Client: The target is FliS, a flagellar secretion chaperone from Chromatiales, and the site is a largely helical part of its surface.

Target sequence: MRANPYAQYQSIDLEAKVESASPHGLIGMLYEGFLTRVAQAKAAMLAGNFEQKGINVTKAHNILGGLKDGLNPEHSPELAERLGELYDYCQRRLLDASAQRDAEGFDEVASLIRDIKEAWDAIEPEVAQMAQAS

Starting nanobody: QLQLVETGGGLVKPGGSLRLSCVVSGFKLSRYPMAWVRQAPGKELEWVSSILAVADRTYYEDSVKGRFTISTDNAKNTLYLQMSSLKPEDTAVYYCARALNLRRGVNADHWGQGTQVTVSS

In silico complex, binder last:
Amino acid sequence: MRANPYAQYQSIDLEAKVESASPHGLIGMLYEGFLTRVAQAKAAMLAGNFEQKGINVTKAHNILGGLKDGLNPEHSPELAERLGELYDYCQRRLLDASAQRDAEGFDEVASLIRDIKEAWDAIEPEVAQMAQAS
Amino acid sequence: QLQLVETGGGLVKPGGSLRLSCVVSGFKLSRYPMAWVRQAPGKELEWVSSILAVADRTYYEDSVKGRFTISTDNAKNTLYLQMSSLKPEDTAVYYCARALNLRRGVNADHWGQGTQVTVSS
Repeated sequence: MRANPYAQYQSIDLEAKVESASPHGLIGMLYEGFLTRVAQAKAAMLAGNFEQKGINVTKAHNILGGLKDGLNPEHSPELAERLGELYDYCQRRLLDASAQRDAEGFDEVASLIRDIKEAWDAIEPEVAQMAQAS
Repeated sequence: QLQLVETGGGLVKPGGSLRLSCVVSGFKLSRYPMAWVRQAPGKELEWVSSILAVADRTYYEDSVKGRFTISTDNAKNTLYLQMSSLKPEDTAVYYCARALNLRRGVNADHWGQGTQVTVSS
């Protein structure tokens, strides 16, 4: 039996959470992961560690890319369009904030995604699957 | 061709109200931070208010909070600034702009022609 080919790219903690998580919970973990990466990028930048800033910015950007790719417009085309536009803006703003060493830009994108995560966490999992994954 | 066209300026007495409109063509204004920026005679550009409609986020410069309201009509692709309790120091040319970020500053990549607001007794 073949091992999970993606195990080498996941932490033990993330892999365990993925095995137990609903599709709604998986999206919630992506939002949490994004917020963690942005906080780490900001902290690294303020400490002058621009290598670690860049690494965390790249990971945060990739999380938004995955969220965009997971959008399903068939059931809620207006919501999928709004989320896609918001993720696009956050990606643009994140890269600009990193290039300009603008701590307020990191705070802005974190605030936008935190609002979405709060709304996501408050929704029944079955309904949320219709908006994001389905 | 991107266009931003402001209307609604005019002469008003102190304490009065005006509603500025900015009709946008060439892009969906809900996707970008949109701003009102003003310039009083002989002064530098001053950021007034910003909105990111897709996220329902609005921001105001301190001197206009509680008196001005920024909003959009996404179906008409139109940005508004409702101004009330107007003061002589609000006298300026008001510009609609597509901003580069959501808060503070006058950095924008597209500007309208501006509309004059004059508050005078």

Consultant: Structures and binding changes alike come from a computer model of each variant's interface, not from measurement. Numbering is sequential along each chain. Each round mutates the best design so far, the template.

Client: Does the nanobody gain or lose affinity with R57L, in CDR2?

Consultant: It loses predicted affinity. Leucine removes a positive charge, but neither version docks reliably, so contacts cannot explain the loss.

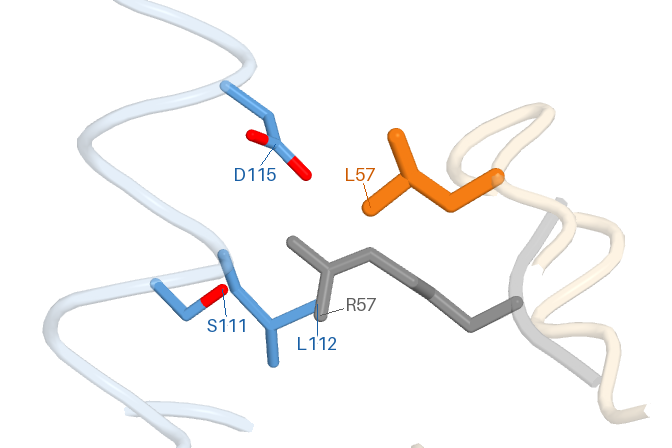
R57L is shown with the old side chain gray, the new one orange, and target Ser111, Leu112 and Asp115 blue. Each close-up shows one of several predicted models, with close polar atoms joined by dashes; the text counts only contacts that most of the models share.

Client: Do R57M and the CDR3 mutation R104H together bring stronger binding?

Consultant: No, predicted binding weakens. Two arginines go at once and the docking remains uncertain, so neither mutation can be singled out.

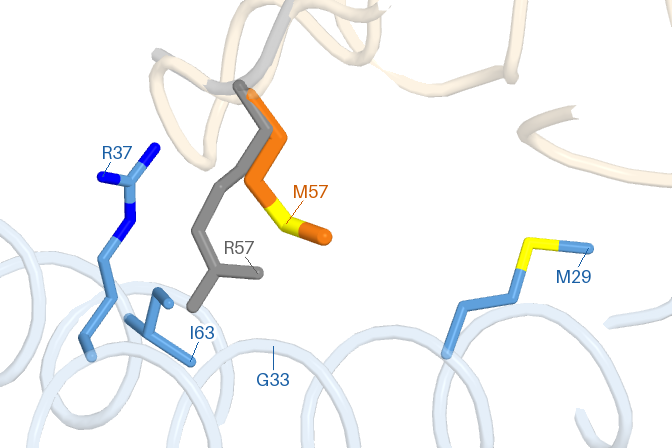
R57M appears near target Met29, Gly33, Arg37 and Ile63, with the old binder laid onto the new pose.

Client: Does pairing R31N in CDR1 with L52V in CDR2 favour binding or disfavour it?

Consultant: The model disfavours it. Both side chains shrink, but there is no dependable complex to interpret.

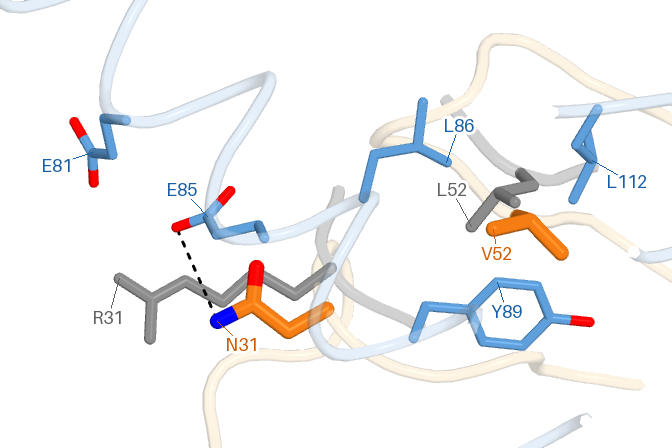
R31N and L52V are shown with target Glu81, Glu85, Leu86, Tyr89 and Leu112.

Client: Is A55W, in CDR2, enhancing, neutral or detrimental?

Consultant: Detrimental, as computed. A bulky aromatic replaces a methyl group, and the binder's placement stays unresolved.

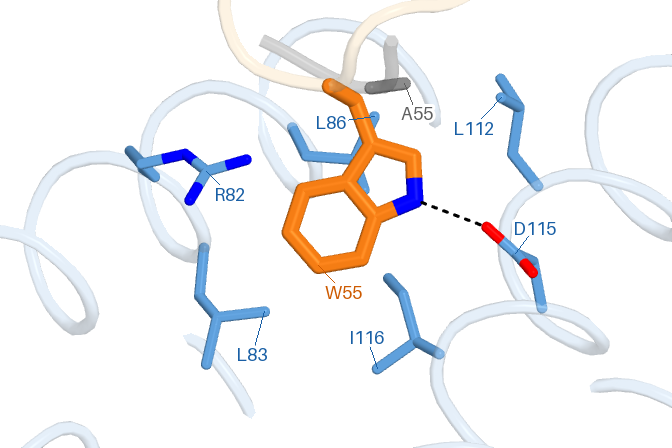
A55W is shown with target Arg82, Leu86, Leu112 and Asp115.

Client: Does R31Y gain or lose affinity?

Consultant: It is predicted to lose affinity, again without a trustworthy structure to say why. The starting design remains the template.

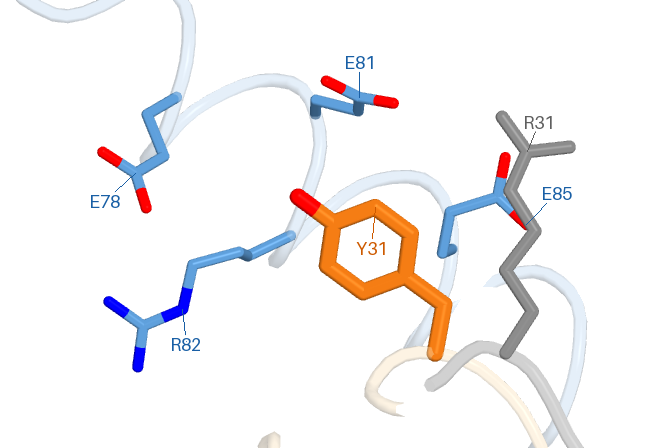
R31Y appears with target Glu78, Glu81, Arg82 and Glu85.

Client: Do L100R and N101R, in CDR3, strengthen binding?

Consultant: Yes, stronger binding is predicted, and both enter the template. The binder now has a credible placement. Its Arg100 grazes target Arg93, while its Arg101 forms a salt bridge with target Asp102 and rests against Arg93 despite their like charges. The bridge may help settle the loop, but this round cannot separate the two mutations.

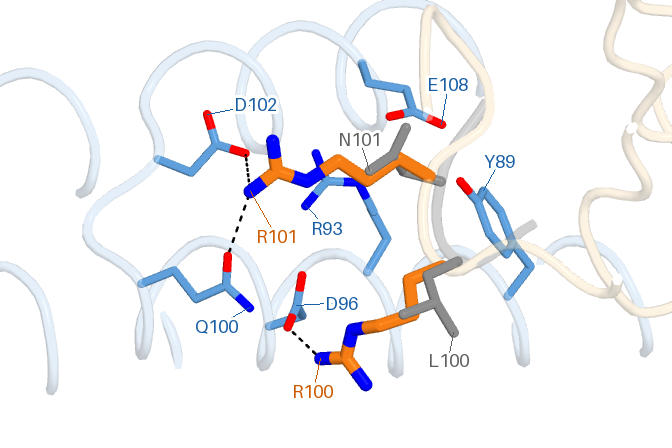
L100R and N101R are shown with target Arg93, Asp96, Asp102 and Glu108.

Client: Does R100K favour binding or disfavour it?

Consultant: Neither, the prediction suggests. Lysine keeps the charge and the glancing contact with target Arg93. Binder Ser30 loses its hydrogen bond to target Glu85 at no evident cost. The template keeps Arg100.

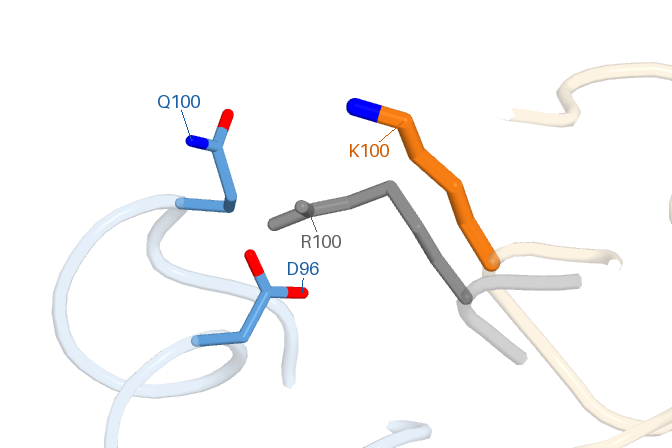
R100K appears with target Asp96 and Gln100.

Client: How would you classify V54K, in CDR2?

Consultant: Strongly detrimental in the model. Binder Val54 nestles against target Arg82, Glu85 and Leu86, with a backbone hydrogen bond to Arg82. With lysine, reliable docking disappears. A long, positive side chain probably fits poorly beside a leucine and an arginine.

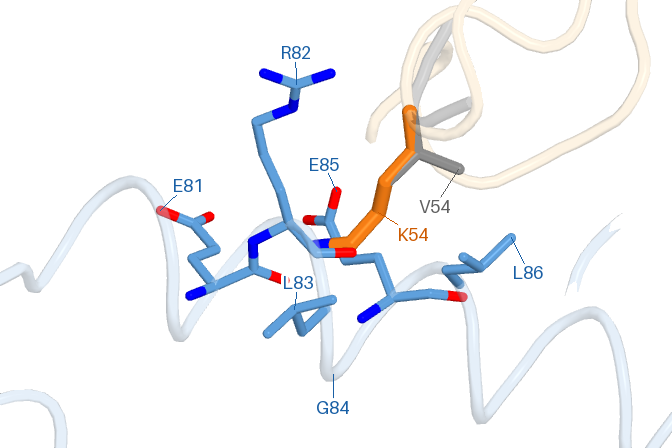
V54K is laid onto the earlier design's pose, near target Arg82, Glu85 and Leu86.

Client: Is affinity gained or lost with R31G?

Consultant: A large gain is predicted, and Gly31 joins the template. Binder Arg31 lies against target Glu85 and forms a salt bridge with it. Glycine gives up both contacts, keeping only the backbone hydrogen bond to target Arg92. Less bulk or greater backbone freedom may be worth more here than the charge pair.

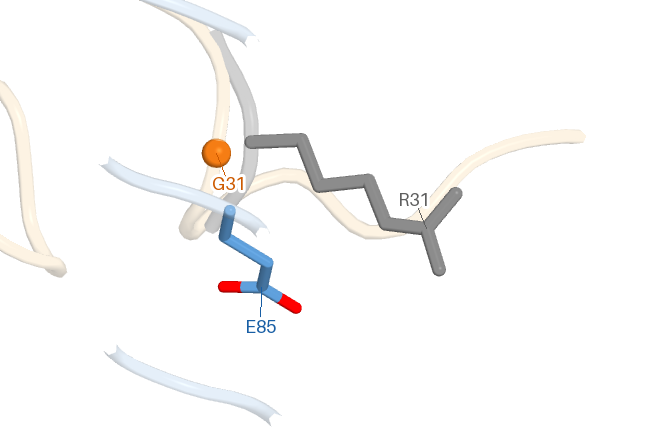
R31G is shown beside target Glu85.

Client: Does A53S, in CDR2, bind more strongly than the template?

Consultant: No, modelled binding about matches it. Alanine makes no consistent contact and serine only brushes target Arg82, so the hydroxyl seems to add little. Ala53 stays.

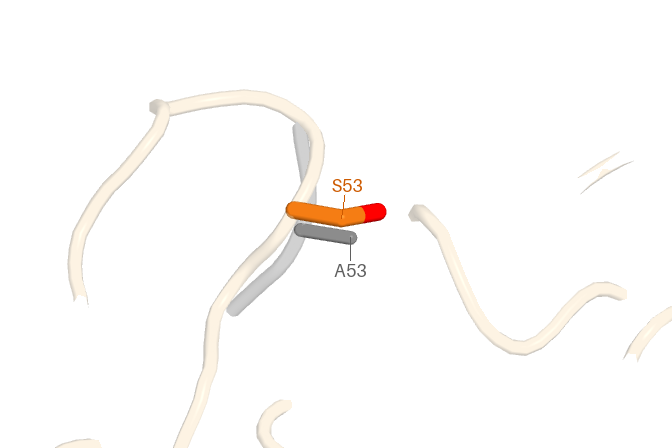
A53S is shown with no target residue close enough to draw.

Client: Is G31V favourable or unfavourable?

Consultant: Unfavourable, by prediction. Valine keeps the backbone bond to target Arg92 and adds contact with Glu85, while binder Arg101 gains a bridge to target Glu104. However, binder Ser30 loses its hydrogen bond, and binder Tyr32 and Val54 lose their packing against target Arg92 and Arg82, respectively. A branched side chain may shift how the loops sit.

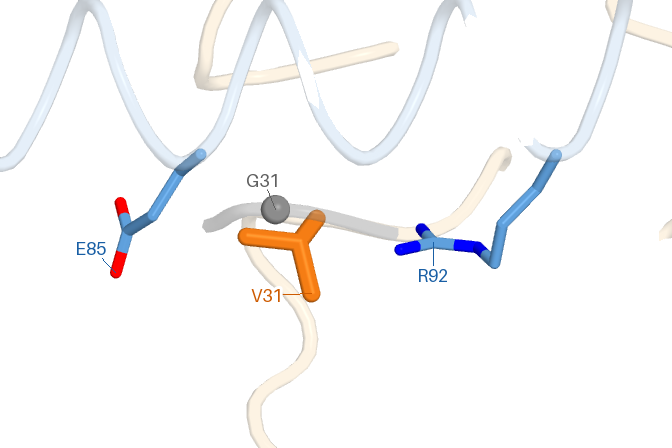
G31V appears with target Glu85 and Arg92.

Client: On this template, is R57L enhancing, neutral or detrimental?

Consultant: Severely detrimental to predicted affinity. Binder Arg57 hydrogen-bonds to the backbone and side chain of target Ser111, lies along Ser111 and Leu112, and pairs with Asp115. Leucine cannot supply those polar interactions, which probably explains why the variant has no convincing placement.

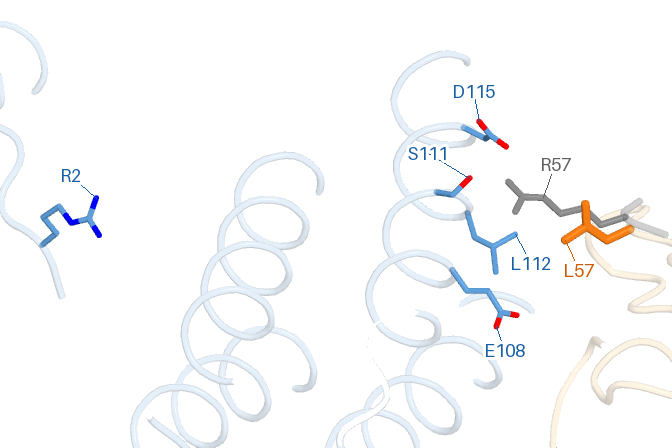
R57L is shown with target Glu108, Ser111, Leu112 and Asp115.

Client: Does P33A, in CDR1, gain or lose affinity?

Consultant: It gains greatly in computed affinity and becomes the template. Both proline and alanine sit against target Tyr89, and the new contacts arise in CDR3. Binder Arg100 bridges to target Asp96, binder Arg101 bridges to target Glu104, and binder Leu102 meets target Glu108. Removing the rigid ring may let CDR3 settle against these acidic residues.

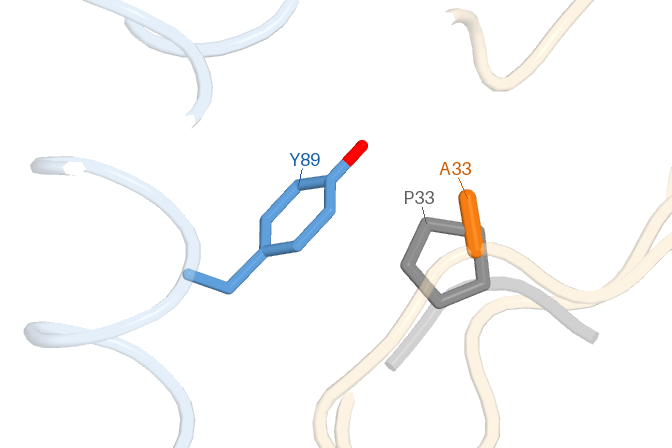
P33A is shown beside target Tyr89.

Client: Does S30G, in the same loop, bring stronger binding?

Consultant: No, expected binding is about level, so Ser30 stays. Its hydrogen bond to target Glu85 gives way to a faint touch from glycine, suggesting that the bond is dispensable.

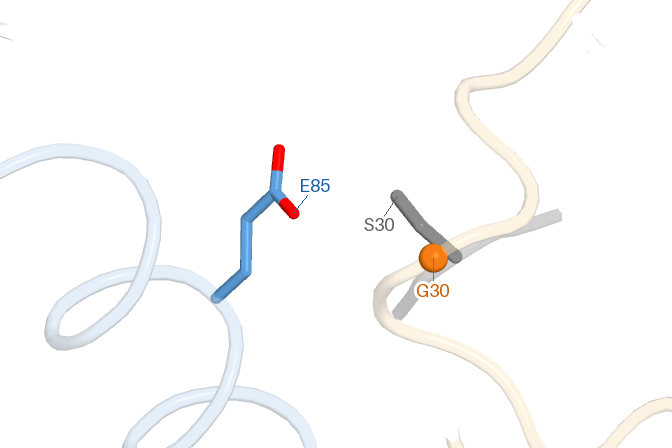
S30G appears beside target Glu85.

Client: Does D56Y, in CDR2, favour binding or disfavour it?

Consultant: Neither, it seems from the model. Aspartate's salt bridge with target Arg82 is replaced by a hydrogen bond and packing from tyrosine, while binder Val54 loses its backbone bond to that arginine. The changes may cancel, and the template is unchanged.

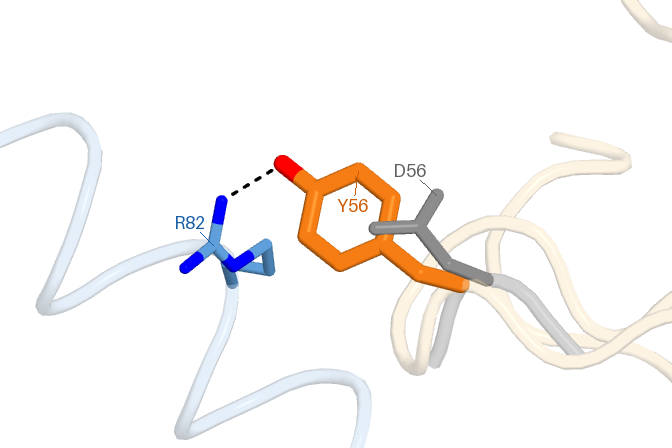
D56Y is shown with target Arg82.

Client: How would you classify D56P?

Consultant: Neutral, as predicted. Proline scarcely reaches target Arg82, so even without a substitute the salt bridge appears to matter little. Asp56 is retained.

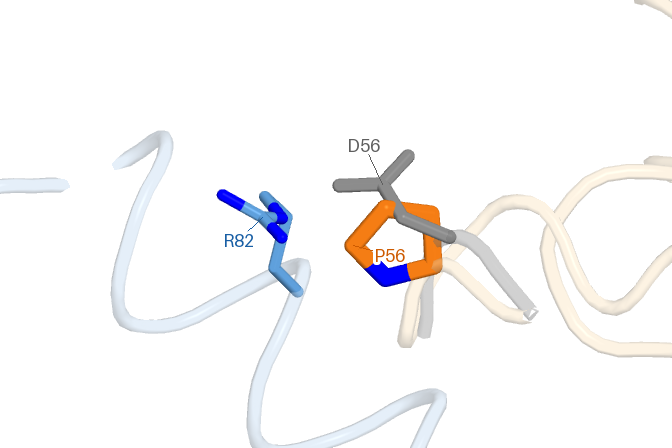
D56P appears with target Arg82.

Client: Does R104P, in CDR3, gain or lose affinity?

Consultant: It loses modelled affinity. Neither residue holds a steady target contact, but the neighbours rearrange. Binder Arg101 trades its bridge to target Glu104 for one to Asp96 and presses against Arg93, while binder Arg103 meets target Glu104. Proline may be bending the loop into a less suitable shape.

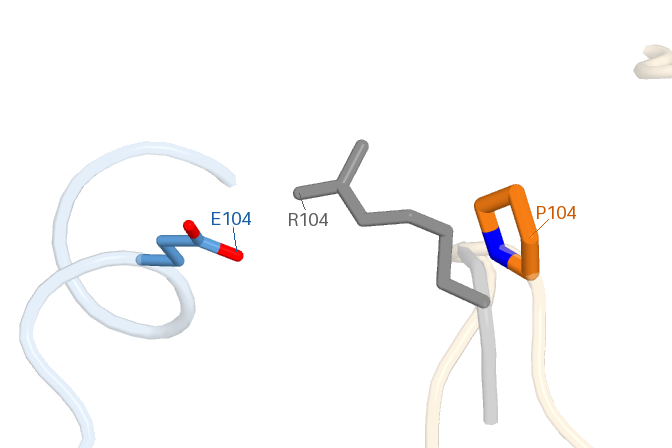
R104P is shown with target Glu104.

Client: Which design is best overall?

Consultant: The one carrying R31G, P33A, L100R and N101R. It is predicted to bind far better than the start, with a confidently modelled interface.

Its sequence: QLQLVETGGGLVKPGGSLRLSCVVSGFKLSGYAMAWVRQAPGKELEWVSSILAVADRTYYEDSVKGRFTISTDNAKNTLYLQMSSLKPEDTAVYYCARARRLRRGVNADHWGQGTQVTVSS

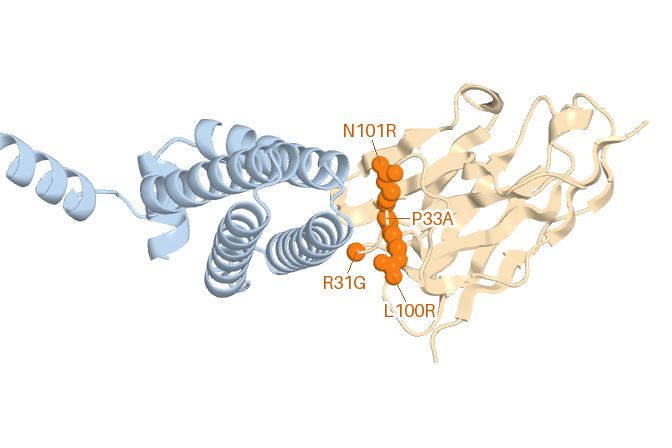
The whole final complex shows the target in pale blue and the binder in pale orange, with side chains that differ from the start as orange spheres.

Client: What does this target want from a binder?

Consultant: The predictions favour positive side chains reaching its acidic residues. Binder Arg57 engages target Asp115 and Ser111, while binder Arg100 and Arg101, introduced only as a pair, cover target Asp96, Asp102 and Glu104. Lysine is tolerated at binder position 100 on an earlier template. Binder Lys28 also bridges to target Glu81 and Glu85, though no round tests it.

They also favour small residues in CDR1: Gly31, bonding through its backbone to target Arg92, and Ala33 against target Tyr89. In CDR2, hydrophobic side chains supply packing, with binder Leu52 against target Tyr89 and Leu112, and binder Val54 against target Arg82 and Leu86. Binder positions 30, 53 and 56 tolerate the substitutions tried.

In the binder, the predictions argue against leucine at 57, lysine at 54, proline at 33 or 104, and larger side chains at 31, even one that offers a salt bridge.